# Nanobody designs against a predicted transcriptional regulator from Halomicrobium zhouii

Target sequence, possibly a single domain of the protein: MGMDRLADQVEKERRDVAIFRAVIEHGPIDIASLAAETDLPEHKVRQSVRMLENDGVVEPSQQGTVPPADVEDQVAAINEGVDHLVDRVEELRSVFSEDVQD

Starting nanobody, numbered sequentially along the chain: QVQLQESGGGLVQPGGSLRLSCAASGSTVSTNLVGWYRQAPGKQREPVAISNVDGRTNYAEPVKGRFTISRDNAQNKVYLQMNSLKPEDTAVYYCWLLRIETLRISWGQGTQVTVSS

All structures and binding effects described here were computed, and none was measured.

## 1. V53P and I100R

The first design replaced the nanobody's V53 in CDR2 with proline and I100 in CDR3 with arginine. The starting nanobody had no reliable pose on the target, so neither old residue had known partners.

Predicted binding was weaker, and the start remained the running best. The variant could not be placed reliably either. Proline restricts a loop and arginine adds charge, but no contacts showed whether either mattered.

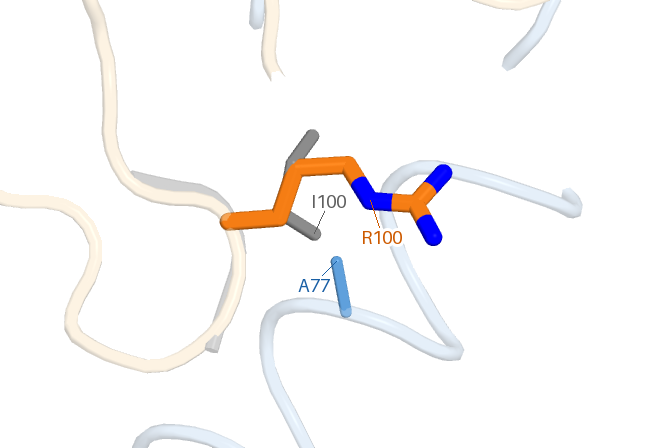
I100R near target A77, with the old binder laid onto the new pose; the old side chain is gray, the new one orange and the target's residues blue. The close-ups each come from a single predicted structure, whose polar contacts are dashed; a bond that most other predictions lack is treated as absent in the text.

## 2. I50V and I100K

In the nanobody's CDR2, I50 was shortened to valine, while I100 in CDR3 became a positively charged lysine. Neither isoleucine had assignable contacts.

The pair gave a predicted loss and was dropped, with the pose still uncertain. Both designs so far had put a positive charge at position 100, but its effect could not be separated from the accompanying replacements.

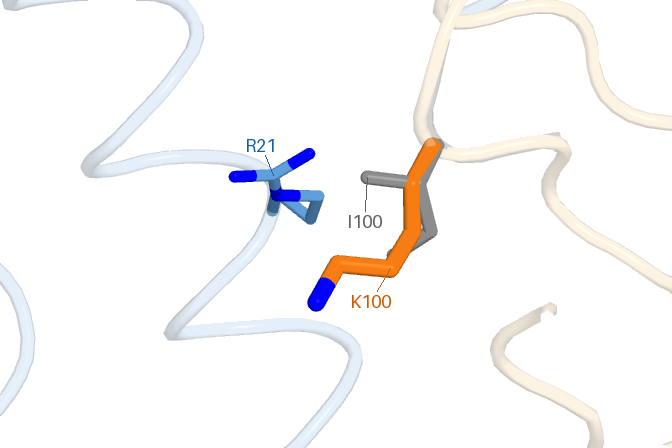
I100K near target R21, with the old binder laid onto the new pose.

## 3. R104A

This replacement cut the nanobody's R104, in CDR3, back to alanine. What the arginine touched in the starting design was unknown.

The modelled interaction got weaker, so R104 stayed. No dependable pose emerged to explain why, although the single replacement suggested that the arginine's length or charge was useful.

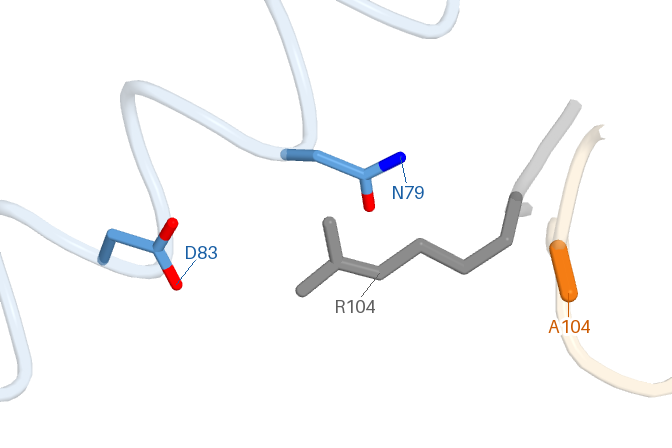
R104A with target N79 and D83.

## 4. L33M

The nanobody's L33, in CDR1, became methionine, a similarly hydrophobic but unbranched residue. The leucine had no established target partners.

This was a predicted gain, and the design became the running best. It also had a credible pose, in which M33 packed against target I24 and V71, both in helices, and P67 in a loop. Methionine's longer, more flexible side chain probably fitted among these nonpolar groups more easily than leucine's forked one.

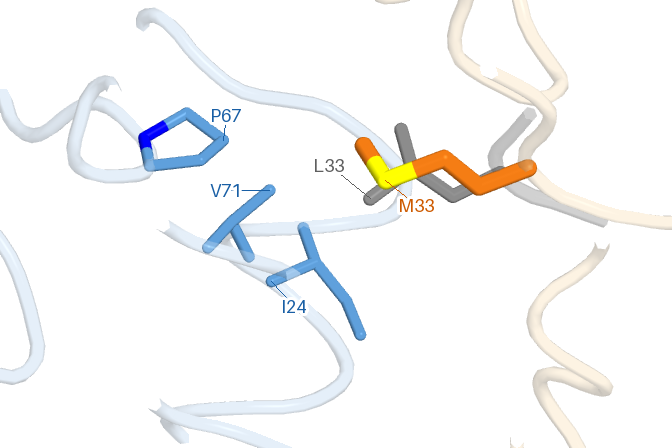
L33M with target I24, P67 and V71.

## 5. T28S and I105S

Two nanobody residues became serine. T28, in CDR1, had no consistent contact with the target, whereas I105, in CDR3, packed against target E72 and V75.

Predicted binding was weaker than for the running best, and neither serine was kept. S28 made no lasting contact, while S105 hydrogen-bonded to target E72 through both backbone and side chain.

The pose shifted. Nanobody Y37 gained packing on target A69, and nanobody N58 reached target S61 and V66. However, the nanobody lost the packing of M33 on target I24 and P47 on target A69, along with R45's salt bridge to target E72. The new polar contacts apparently did not make up for those given up.

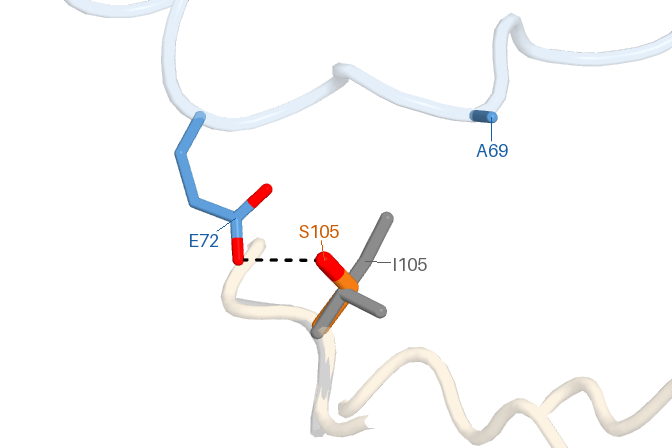
I105S with target A69 and E72, the old binder laid onto the new pose.

## 6. I105S

Here I105S was made alone, removing the nanobody isoleucine that lay against target E72 and V75.

The result was again a predicted loss, and I105 was retained. S105 made a backbone hydrogen bond to target E72, and the pose moved. Nanobody Y37 met target A69, and nanobody N58 met target P28 and V66. Nanobody R45, P47 and I50 lost their respective contacts with target E72, A69 and V71.

The serine at 105 was therefore enough to cause a predicted loss without T28S. A hydrophobic side chain here probably helped seat CDR3 along the target helix.

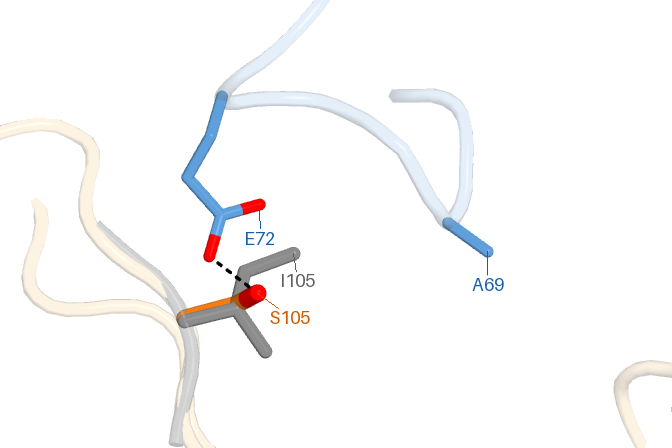
I105S alone with target A69 and E72, the old binder laid onto the new pose.

## 7. I50F and V53I

Both replacements enlarged hydrophobic residues in the nanobody's CDR2. I50 had packed against target V71, and V53 against target E25.

The modelled interaction got stronger, and both were carried into the new running best. F50 covered target P67 and A69 as well as V71, while I53 stayed on target E25. Nanobody I105 added packing on target A76 and a backbone hydrogen bond to target N79. Nanobody N52 moved its hydrogen bond from the backbone of target G27 to that of I24, and nanobody R45 and W107 lost their polar contacts with target E72.

The ring's wider reach over a nonpolar stretch of loop was a plausible cause, though neither replacement was tested alone.

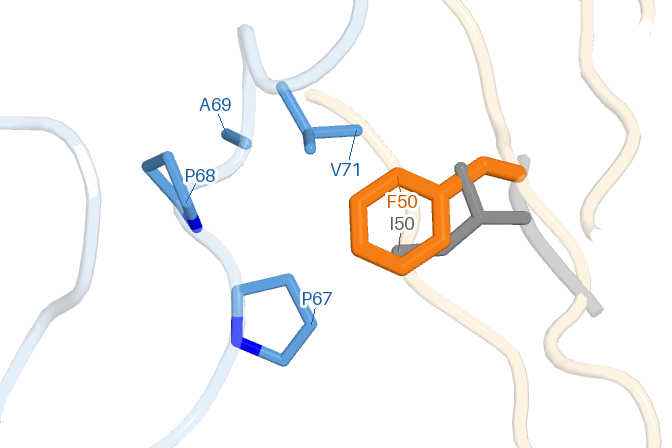
I50F with target P67, P68, A69 and V71.

## 8. I53V and R104M

The nanobody's I53, which rested on target E25, went back to valine. Its R104, which packed on target N79 and formed a salt bridge with target D83, became an uncharged methionine.

Together they produced a predicted loss, leaving design 7 as the running best. V53 only grazed target E25, and M104 hardly reached target N79 and could form no salt bridge. Nanobody I105 also lost its contacts with target A76 and N79. Both replacements thinned the interface, so either could have contributed.

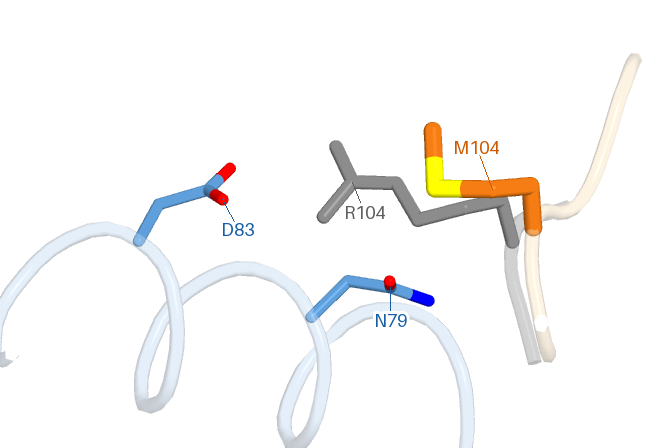
R104M with target N79 and D83.

## 9. M33F and I53V

The nanobody's M33, in contact with target I24, P67 and V71, became phenylalanine. I53, next to target E25, was again shortened to valine.

Predicted binding was much weaker, and the design was set aside. F33 touched the same three target residues, while V53 made only slight contact with target E25. Nanobody N52 lost its hydrogen bond to the backbone of target I24, and nanobody I105 let go of target A76 and N79, as in the other I53V design.

The contacts did not fully explain the size of the drop. A rigid ring may have fitted poorly at 33, but that replacement was not isolated.

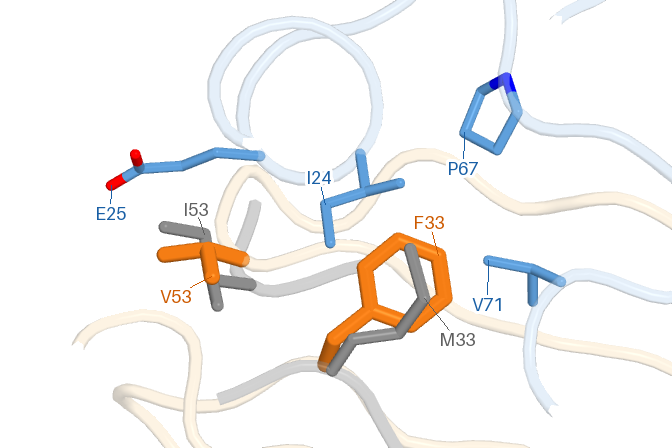
M33F and I53V with target I24, E25, P67 and V71.

## 10. F50N and N52K

In the nanobody's CDR2, F50 became asparagine and N52 became lysine. The ring had covered target P67, A69 and V71, and N52 had hydrogen-bonded to the backbone of target I24.

A large predicted loss followed, and the running best was unchanged. N50 only brushed target A69 and V71, and K52 bonded to the backbone of target G27 instead. Nanobody R104 gained a hydrogen bond to target N79, but nanobody M33 came off target I24 and P67, and nanobody I53 came off target E25. A short polar residue at 50 probably left nonpolar surface uncovered, and the longer lysine may have displaced its neighbours.

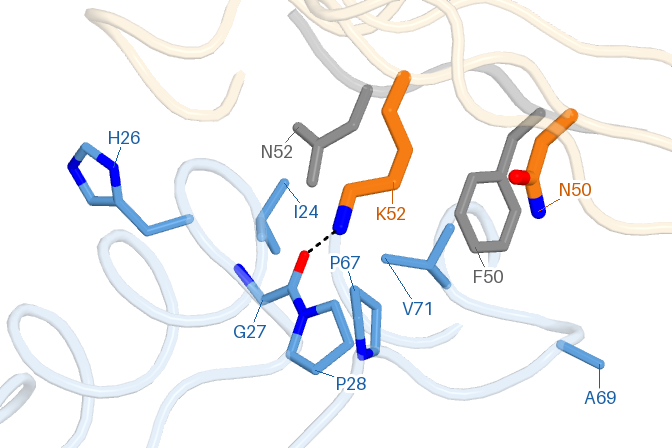
N52K and F50N with target I24, H26, G27, P28, P67, A69 and V71.

## 11. M33V and F50L

Two nanobody residues took smaller, branched hydrophobic side chains. M33 had touched target I24, P67 and V71, and F50 had touched target P67, A69 and V71.

The modelled interaction got much weaker, so both replacements were discarded. The variant had no reliable pose. Because the two positions shared target P67 and V71, shrinking both may have left that patch underfilled despite the preserved hydrophobicity.

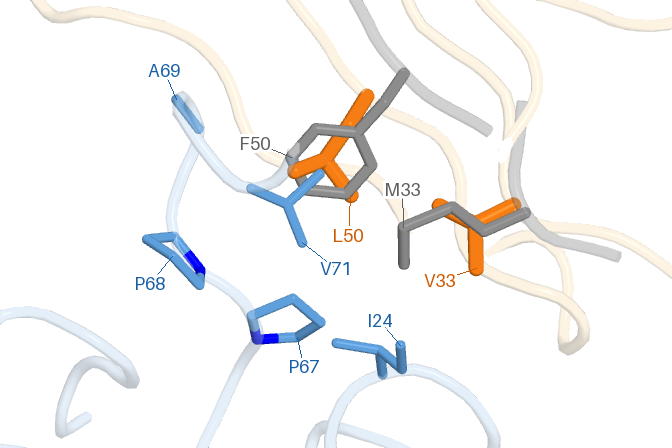
F50L and M33V with target I24, P67, P68, A69 and V71.

## 12. L98G

This design removed the side chain of the nanobody's L98, in CDR3, which had packed against target I24 and V75.

The single replacement caused a large predicted loss and was not kept. The nanobody could no longer be placed with confidence. Leucine had bridged hydrophobic residues from two target helices, and glycine probably left a cavity there while making CDR3 more flexible.

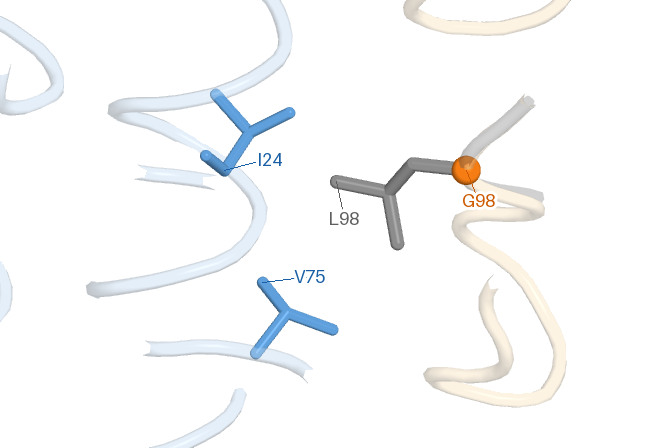
L98G with target I24 and V75, the variant laid onto the earlier design's pose.

## 13. F50R and I53T

Two hydrophobic residues of the nanobody's CDR2 became polar. F50, lying on target P67, A69 and V71, became arginine, and I53, lying on target E25, became threonine.

Predicted binding was stronger, making this the running best. R50 still packed on target V71 and hydrogen-bonded to the backbone of target P68, while T53 hydrogen-bonded to the backbone of target E25. Nanobody M33 gave up target P67 and V71, and nanobody N52 lost its bond to target I24.

Arginine probably suited the site because its long stem could pack while its tip reached a loop carbonyl, a combination asparagine had not achieved. Threonine offered a hydroxyl on a valine-sized side chain. The credit could not be divided between them.

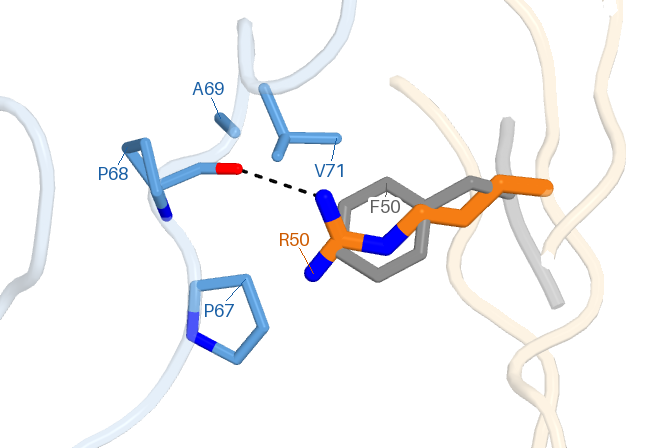
F50R with target P67, P68, A69 and V71.

## 14. R104M

R104M was now made alone. In the running best, this nanobody arginine still packed on target N79 and paired with target D83.

The modelled interaction weakened, and arginine was retained. M104 scarcely touched target N79, and the salt bridge disappeared with no other contact changes apparent. Since both methionine and alanine gave predicted losses here, the positive charge facing target D83 was probably what mattered.

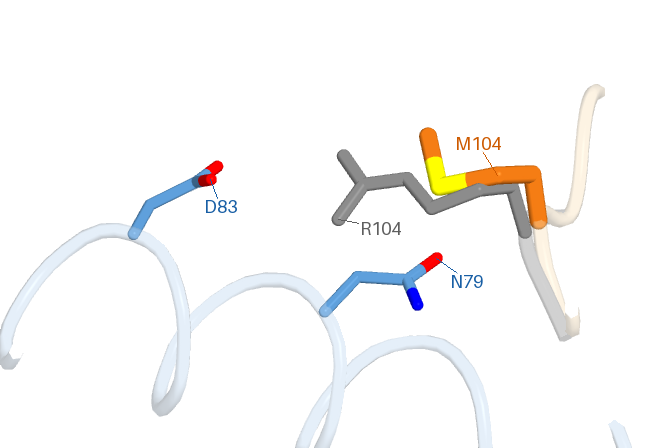
R104M alone with target N79 and D83.

## 15. I100G

The nanobody's I100, in CDR3, became glycine. It had packed against target R21, I24 and E25 and made a backbone hydrogen bond to target R21.

Predicted binding fell sharply, so design 13 remained the running best. G100 kept only glancing contact with target R21 and E25, and the hydrogen bond was gone. Isoleucine probably covered target I24 and the nonpolar stems of its charged neighbours while holding the loop in position. That reading also fitted the earlier predicted losses with arginine and lysine here, although those came with second replacements.

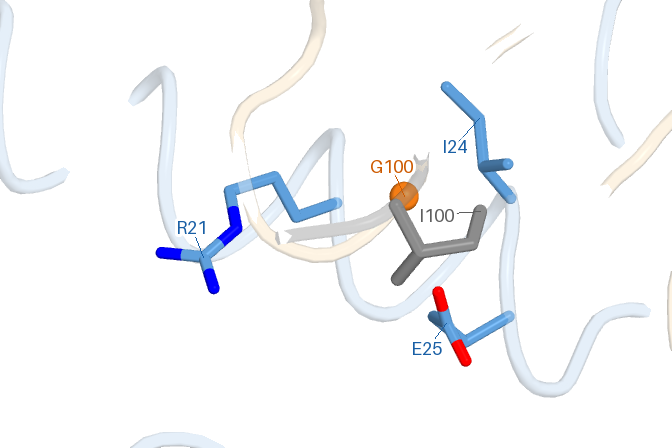
I100G with target R21, I24 and E25.

## 16. W96R and E101Q

In the nanobody's CDR3, W96 became arginine and E101 became glutamine. The tryptophan had packed against target V71 and E72, while the glutamate had only grazed target R21.

This design showed a large predicted loss and was not carried forward. No trustworthy pose remained. Removing the broad ring seemed the likelier cause, even though arginine might have paired with target E72, but a contribution from E101Q could not be excluded.

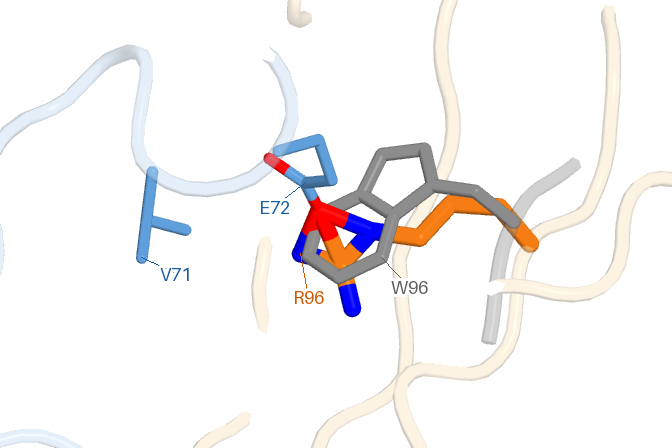
W96R with target V71 and E72.

## The best design and what the target favors

Design 13 was the best overall, differing from the start by L33M, I50R and V53T. Its predicted binding was much stronger than the starting nanobody's, and its interface was modelled with moderate confidence.

Final sequence: QVQLQESGGGLVQPGGSLRLSCAASGSTVSTNMVGWYRQAPGKQREPVARSNTDGRTNYAEPVKGRFTISRDNAQNKVYLQMNSLKPEDTAVYYCWLLRIETLRISWGQGTQVTVSS

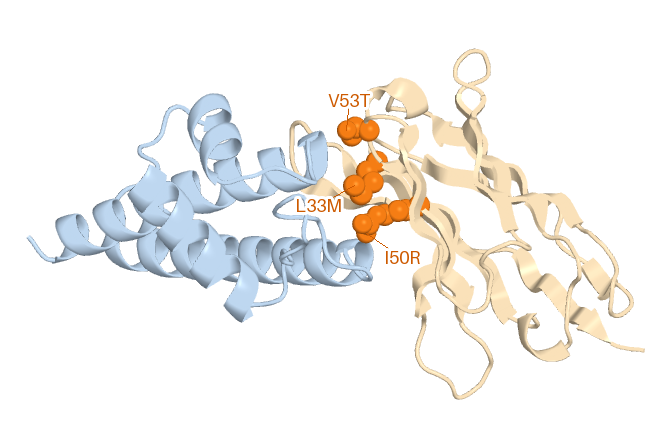
The whole final complex, with the target pale blue, the binder pale orange and the side chains that differ from the start as orange spheres.

The predictions favored a hydrophobic core built mainly from CDR3. Nanobody W96 lay on target V71 and E72, L98 on target I24 and V75, I100 on target R21, I24 and E25, and I105 on target E72, V75 and A76. Single replacements supported substantial nonpolar side chains at 98, 100 and 105, and a flexible methionine at 33, next to target I24. Nanobody L103 on target F20 and R21, and framework W107 and P47 on target A76 and D70, extended the packing but were never varied.

Around that core, the predictions favored well-placed polar groups. These included a positive residue at nanobody position 104 for target D83 and, as a pair, a long hydrogen-bond donor at 50 and a small hydroxyl at 53 for the backbones of target P68 and E25. Nanobody R45 also formed a salt bridge with target D73, and the backbones of nanobody L103 and I105 bonded to target N79.

The clearest things to avoid in the nanobody were glycine at 98 or 100, serine at 105 and an uncharged residue at 104. Paired replacements also argued, less firmly, against smaller side chains at 50, valine or phenylalanine at 33, and positive charge at 96 or 100.